# Reshaping a nanobody against a phage DUF7448 protein

The surface this nanobody covers is built mostly from beta strands, with exposed backbone and a patch of alanine and leucine lying beside several acidic side chains. It belongs to a DUF7448 domain-containing protein from an unclassified Caudoviricetes phage, and the sequence here may be just one domain.

Target sequence: MSDLALSLLAESLIGKRVKSATTNSLTLDDGTVIELFESASDCCASAYGDWALADAVDLDAAITAVDLTSEEHEDYDSHYTTGELRIMHNQNPIALGDLYANSGNGGYYYSVLSVKVHLPTGGSIQTELISS

Starting nanobody: QVQLVESGGGLVQAGGSLRLSCAASGFLLYVWRMEWYRQAPGKEREGVAAVRAGGHGTRYADSVKGRFTISRDNAKNTVYLQMNSLKPEDTAVYYCNVGARVSPDLNRFYWGQGTQVTVSA

Folding the sequences together gives this model.
Amino acid sequence: MSDLALSLLAESLIGKRVKSATTNSLTLDDGTVIELFESASDCCASAYGDWALADAVDLDAAITAVDLTSEEHEDYDSHYTTGELRIMHNQNPIALGDLYANSGNGGYYYSVLSVKVHLPTGGSIQTELISS
Amino acid sequence: QVQLVESGGGLVQAGGSLRLSCAASGFLLYVWRMEWYRQAPGKEREGVAAVRAGGHGTRYADSVKGRFTISRDNAKNTVYLQMNSLKPEDTAVYYCNVGARVSPDLNRFYWGQGTQVTVSA
């Protein structure tokens, strides 16, 4: 994921507040919806993401930053990438996107996990987060 | 609804060892993420070690690699941090952070209250 893509994602979210989540979508108080989804896969590879929310008391804080980290793993006969998309108030996370993408059997294939931001004005922003 | 109980902190001399534990209890389906953070006075909180359900790997901060070991007991929903070869710069309040599935379509994460670790020269 490029620095520009992360900056554009962050600009779409900064100043807003997290209202609720399901495992695959995060809803902000202005109606913005942030979806984690598999945007590409090959054969038996798969990617998925799950949102997790902080305790309800922490949801009063406005978003000030968005961070992405990732790490590649090699286990026996598999290859996969894990990551976190963190929705931050200063140094405190208010929501975490838990990201996963694997390379299928024997590590030969690939998958891609992306984020899509559905704006309340009707537009959207989409970018790749991690790939295997 | 989920509560975390941290223990195992204390005062120890440099070169010594401590074992921290953090047990998650309450209304949850399972724990998918367990991590340790620390915060020294006047510093930002920093990640120390992480482990996920299903063995998606362990991670360690560079400053603790080779000295600290994270592990979990899934039956007890408990994470441990074995801290060996302790140094004065390891002095901090240590917090566990736990991600739990609390309903079929909702995850939440929770912070513990913290346990003090003090390493004297």

Numbering is sequential along each chain, with no antibody scheme applied. All structures and effects on binding described here come from computation, not from experiment.

At the start, the binder's CDR3 loop runs alongside target residues W51 to A54, while CDR1 and CDR2 reach target E84, D98 and Y100. Every replacement is in the binder, and each variant is built on and compared with the incumbent, the best design so far.

## 1. What does A50->S/V51->N do in CDR2?

This variant is a poorer predicted binder, and the starting design stays. Neither original residue touches the target steadily, yet the variant has no reliable docking position. Lost contacts cannot explain that. One possibility is that the new polar side chains disturb the base of CDR2.

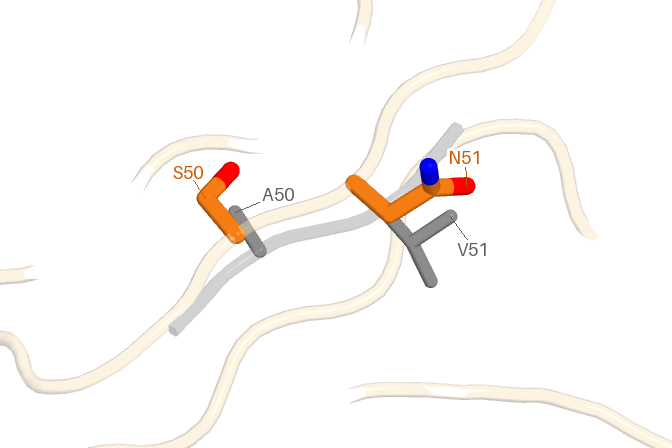
A50->S/V51->N is overlaid on the earlier pose, with old side chains gray, new ones orange and no target residue (otherwise blue) near enough to draw. These views use one predicted model apiece and draw its polar contacts as dashes; the text goes by what most predictions agree on, which may be fewer bonds.

## 2. How does G55->R/R101->K/R108->G fare?

The combination is predicted to be damaging and is dropped. In the incumbent, binder G55 grazes target D75, R101 rests on target T23, and R108 lies against target L53 while hydrogen bonding to the backbone of A54. Glycine has no side chain to pack there and loosens the loop. That may contribute, but the variant's placement is too uncertain to tell.

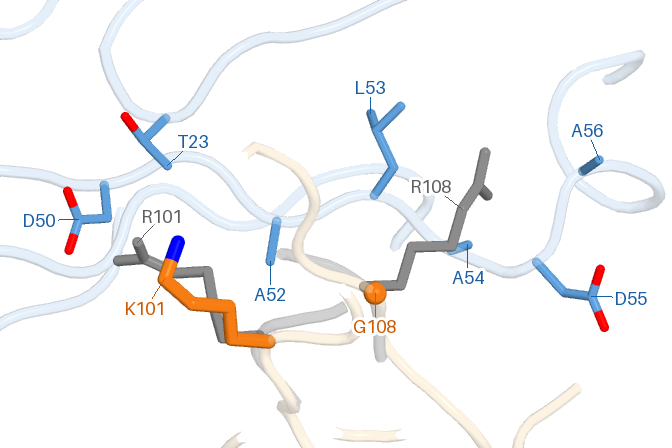
R108->G and R101->K are overlaid on the earlier pose near target T23, L53 and A54.

## 3. What happens with N107->D/R108->K?

The result is a poorer predicted binder, so the incumbent remains. Binder N107 hydrogen bonds to the backbone of target W51, sits against A52 and pairs backbone to backbone with L53. Aspartate has a similar shape but lacks the amide's hydrogen bond donor, while lysine keeps arginine's charge without its flat, branched tip. Either could explain why no dependable complex emerges.

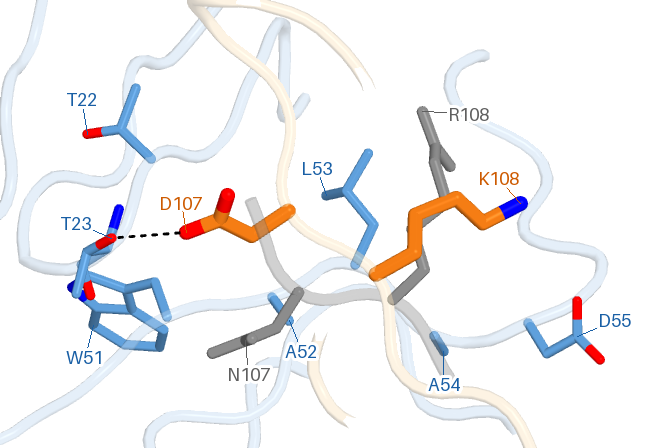
N107->D/R108->K is shown with target W51, A52, L53 and A54.

## 4. Where does D105->S/R108->K/F109->L lead?

It leads to a poorer predicted binder with no clear docking arrangement, and is set aside. Binder D105 meets target T23 through its backbone, which serine could also do. Binder F109 spreads across target A52 to A54 and P93 to L96, and leucine may cover that patch less well. Lysine at 108 is present again, so the cause stays open.

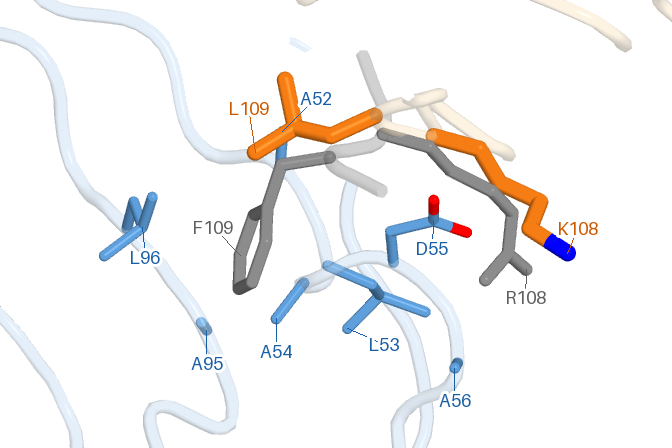
F109->L and R108->K appear beside target A52, L53, A54, A95 and L96.

## 5. And N107->V/R108->K?

This pair is predicted to be damaging too, leaving the starting design in place. Valine's side chain cannot hydrogen bond as binder N107 does near target W51, and the complex is not modelled reliably. However, the last three variants all contain R108->K, so that replacement could be a shared cause.

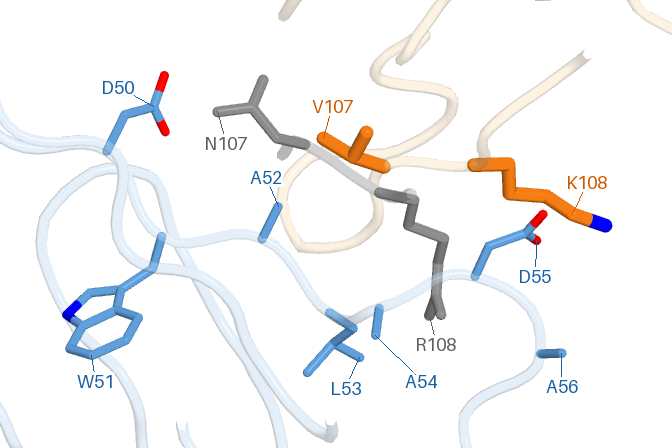
N107->V/R108->K is shown with target W51, A52, L53 and A54.

## 6. What is the effect of L29->K/A50->S?

This variant is a better predicted binder and becomes the incumbent. Neither CDR1 position 29 nor CDR2 position 50 holds a steady target contact before or after, so the contacts offer no explanation. Since serine at 50 is acceptable here, suspicion for variant 1 leans toward V51->N, although that was never tried alone.

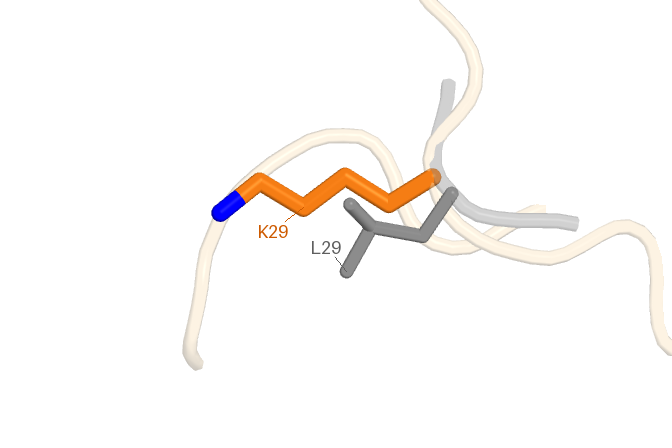
L29->K is shown with no target residue close enough to draw.

## 7. What does G99->M do in CDR3?

Methionine is predicted to be advantageous and is carried forward. Where glycine made no lasting contact, the new side chain nestles against target A52 and L96. Its flexible, nonpolar chain probably fills vacant space over this hydrophobic patch.

The neighbors adjust as well. Binder R33 gains a salt bridge to target D98, while binder W32 leaves target A52 and binder H56 loses a hydrogen bond to target Y48.

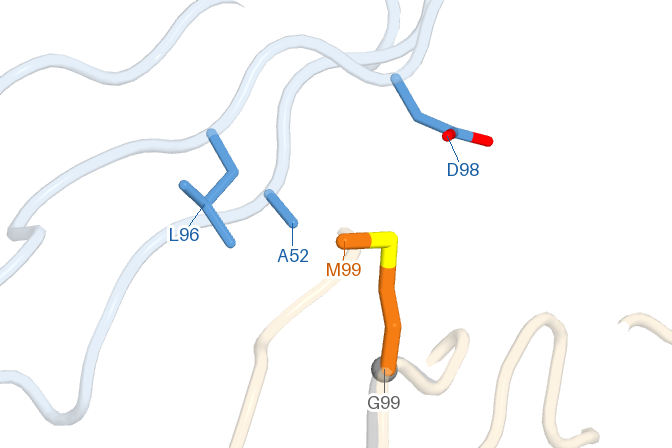
G99->M is shown with target A52, L96 and D98.

## 8. How does M99->V/N107->W compare?

It is a much poorer predicted binder, so the methionine design stays. Valine is shorter than binder M99 and may not span target A52 and L96. Tryptophan puts a large ring where binder N107 fits closely against the target backbone at W51. With no trustworthy pose, lost reach and crowding both remain guesses.

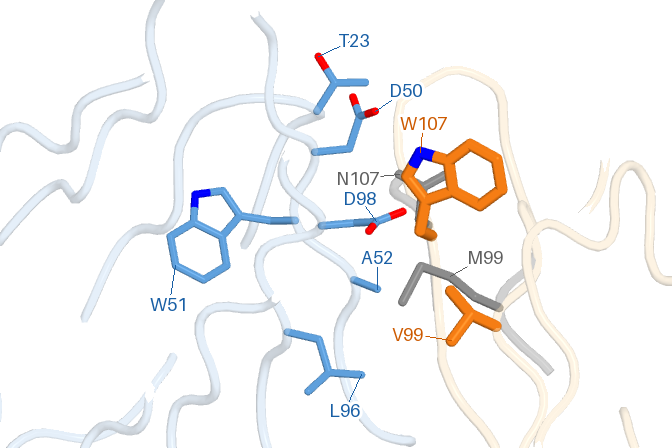
N107->W and M99->V appear near target W51, A52, L96 and D98.

## 9. What follows from R52->E/N107->G?

The pair is predicted to be severely damaging and is discarded. Binder R52 forms a salt bridge with target D98, and glutamate turns this into a close meeting of negative charges. Glycine at 107 keeps the backbone bond to target L53 but loses the contacts with W51 and A52.

The binder also shifts, separating its R59 from target E71 and its D105 from target T23. Both repulsion and lost contacts plausibly contribute.

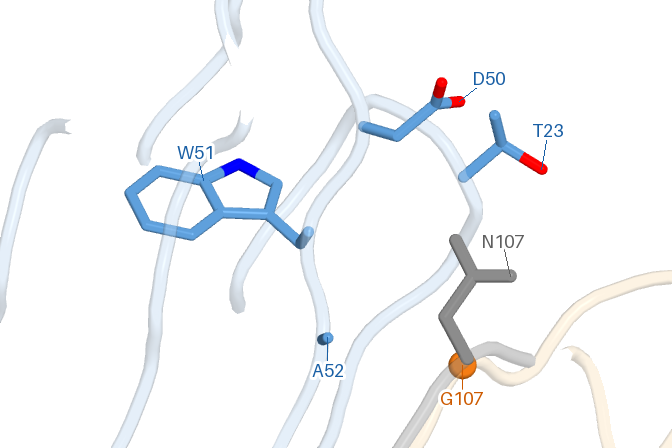
N107->G is shown with target T23, D50, W51 and A52.

## 10. What about M99->I/R101->K/R108->H?

Here the variant is a far poorer predicted binder, and the incumbent holds. Binder R101 only brushes target T23 by now, so the other replacements have more contact to lose. Isoleucine is stiffer than methionine over target A52 and L96, and histidine lacks arginine's reach along target L53 and A54. No convincing complex is available to check either idea.

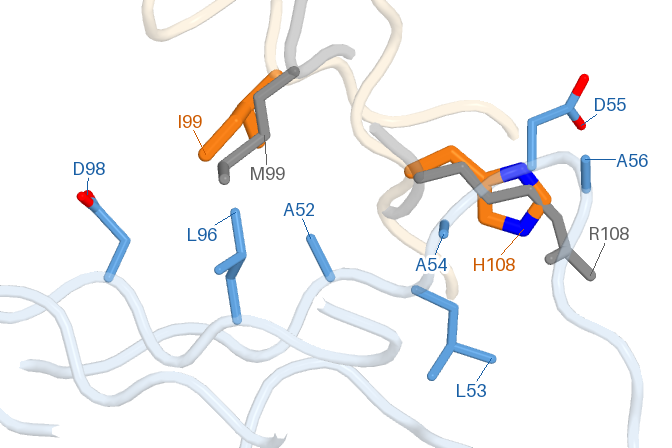
R108->H and M99->I appear near target A52, L53, A54 and L96.

## 11. What does F109->D do on its own?

This single replacement is predicted to be very damaging and is not kept. Binder F109 lies on the largely nonpolar surface around target A52, L53, P93, A95 and L96, and the variant finds no settled position. Aspartate both removes the ring and brings a charge that is costly to bury, which suggests this site needs hydrophobic cover.

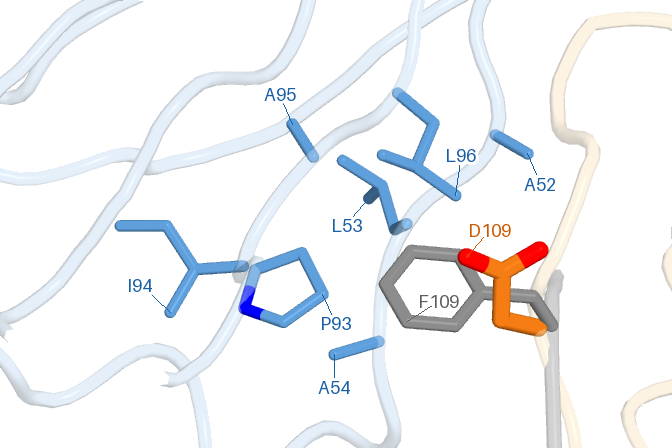
F109->D is overlaid on the earlier pose beside target A52 to A54 and P93 to L96.

## 12. How does R108->G/F109->L turn out?

It is a much poorer predicted binder, and nothing is carried forward. These adjacent binder residues both contact target L53 and A54. Removing one side chain and shrinking the other probably leaves that stretch poorly covered, though the docking is too uncertain to separate their effects.

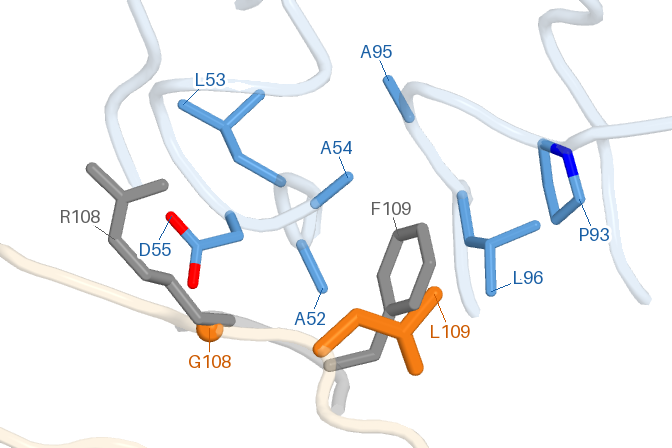
F109->L and R108->G are overlaid on the earlier pose near target L53, A54, P93 and L96.

## 13. What changes with R52->K/R108->Y?

The pair is predicted to be damaging, so the incumbent stands. Lysine preserves the salt bridge to target D98. Tyrosine still leans on target L53 but loses arginine's hydrogen bond to the A54 backbone, and binder L106 also slips off target L53. The visible losses point toward position 108, without clearing the lysine.

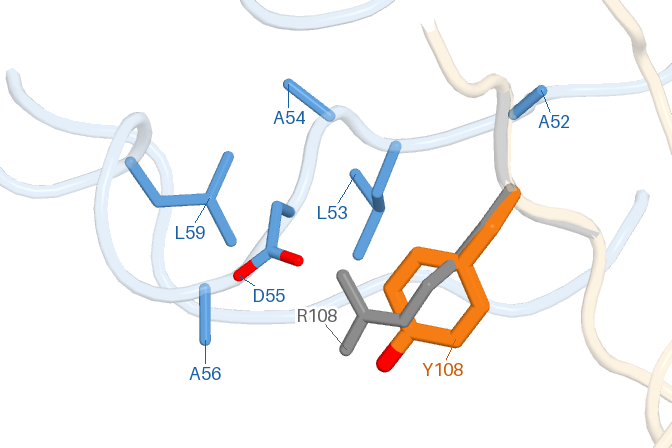
R108->Y is shown with target L53, A54, D55 and L59.

## 14. What does G55->Y do in CDR2?

Tyrosine is predicted to be tolerated, performing about as well as the incumbent, which is retained. Binder G55 has no steady partner, whereas the new ring rests against target Y100. Aromatic rings often pair well, but this contact brings no clear predicted gain, perhaps because it lies at the rim of the interface.

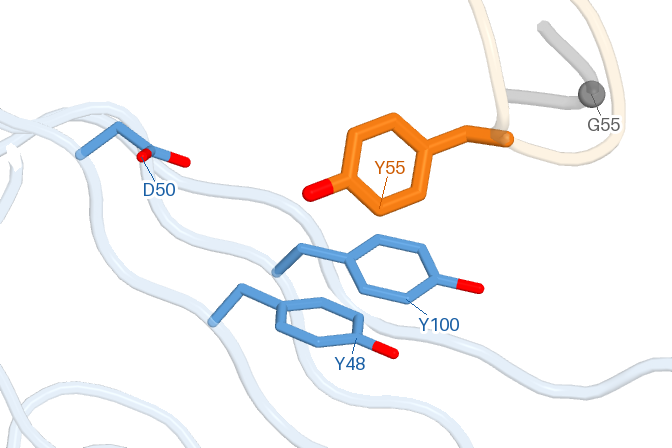
G55->Y is shown with target Y48, D50 and Y100.

## 15. Where does R52->W/R108->Q/F109->Y leave the design?

The variant is a far poorer predicted binder and is dropped. Tryptophan cannot form binder R52's salt bridge with target D98. Glutamine shortens the side chain beside target L53, and tyrosine brings a hydroxyl to the nonpolar patch around target L96. The binder's placement is unresolved, and no single replacement can be blamed.

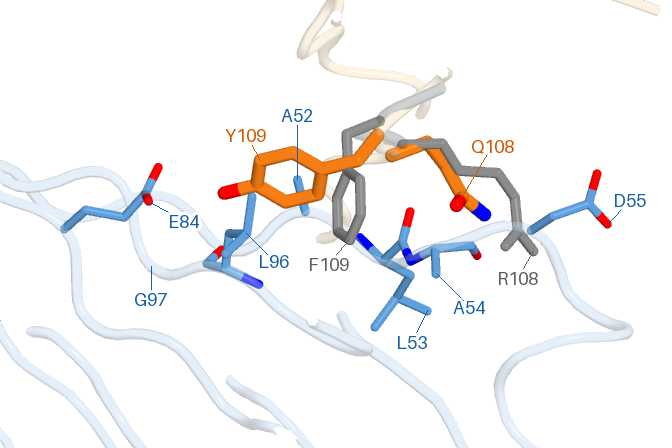
F109->Y and R108->Q are overlaid on the earlier pose near target L53, A54, E84 and L96.

## 16. What comes of M99->W/R101->D?

These replacements are predicted to be strongly damaging, and the incumbent is unchanged. Tryptophan may be too bulky for methionine's place over target A52 and L96. Aspartate reverses the charge of binder R101, which only skims target T23 but faces a generally acidic protein. Both explanations are tentative because no credible pose results.

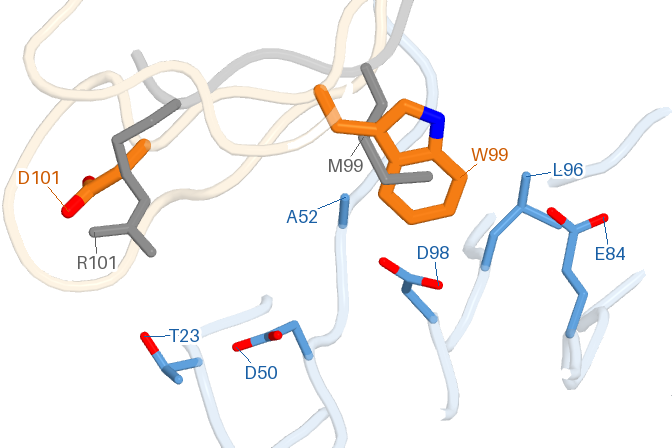
M99->W/R101->D is shown with target T23, D50, A52, L96 and D98.

## 17. What is the effect of K29->L/V51->S/L106->N?

This variant is a better predicted binder and takes over as the incumbent. Binder positions 29 and 51 remain without steady target contacts, and asparagine at 106 gives up leucine's packing on target A21 and L53.

The gains appear elsewhere. Binder W32 returns to target A52 and hydrogen bonds to D98, while binder R59 trades packing on target E71 for a hydrogen bond to H73. An unfavorable approach between binder E35 and target E84 disappears, as does the backbone bond from binder D105 to target T23. A subtle reseating may explain the benefit, but no one replacement can be credited.

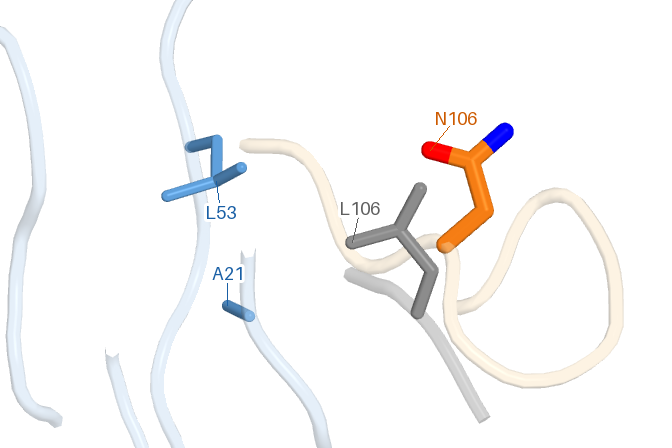
L106->N is shown with target A21 and L53.

## 18. How does R108->L/F109->M fare?

The pair makes a much poorer predicted binder and is not adopted. Leucine keeps contact with target L53 but loses the hydrogen bond to the A54 backbone. Methionine touches target A54 and L96 and makes backbone bonds with L53 and D55, yet gives up the ring's packing on A52, L53, P93 and A95.

New contacts from binder R52 to target Y100, and from binder N107 to target A21 and T22, do not make up the difference. Hydrophobic character alone seems insufficient here.

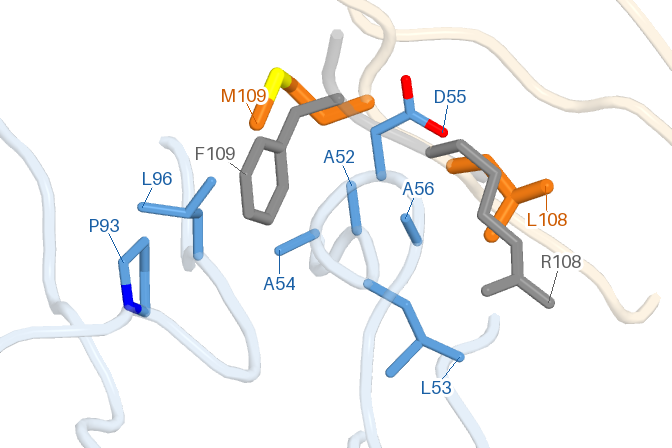
F109->M and R108->L appear beside target A52, L53, A54, P93 and L96.

## What this target wants from a binder

The best design is variant 17, which differs from the start by A50->S/V51->S/G99->M/L106->N. It is a far better predicted binder than the original, though its interface is modelled with only moderate confidence.

Final nanobody: QVQLVESGGGLVQAGGSLRLSCAASGFLLYVWRMEWYRQAPGKEREGVASSRAGGHGTRYADSVKGRFTISRDNAKNTVYLQMNSLKPEDTAVYYCNVMARVSPDNNRFYWGQGTQVTVSA

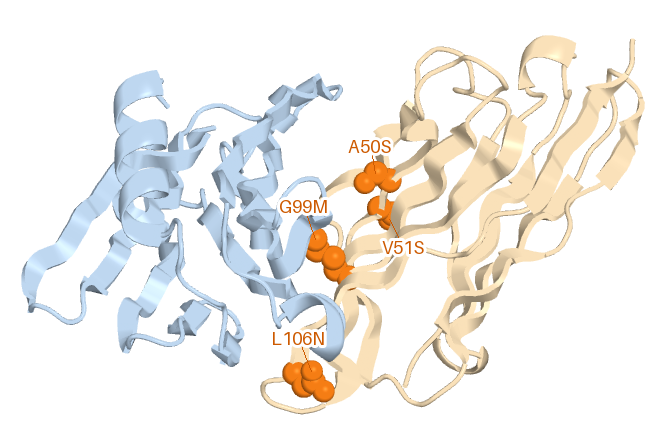
The final complex has the target in pale blue, the binder in pale orange and side chains that differ from the start as orange spheres.

The predictions favor keeping binder N107, R108 and F109 along target W51 to A54. That means a small amide for backbone hydrogen bonding at 107, a long side chain that both packs and donates a hydrogen bond at 108, and a nonpolar ring at 109. Every variant altering this trio is a poorer predicted binder, although only F109->D is tested alone.

Beside them, the predictions favor flexible, hydrophobic methionine at binder position 99 over target A52 and L96, the only predicted gain traced to a single replacement. Around this core, binder R33 supplies positive charge to target E84 and D98, R52 also pairs with D98, and W32 adds packing and a hydrogen bond. R33 and W32 are never replaced, so their importance is inferred from contacts.

The modelled results argue against burying charge at binder position 109, placing an acid opposite target D98, or assuming that lysine can stand in for R108. They leave more freedom at binder positions 29, 50, 55 and 106.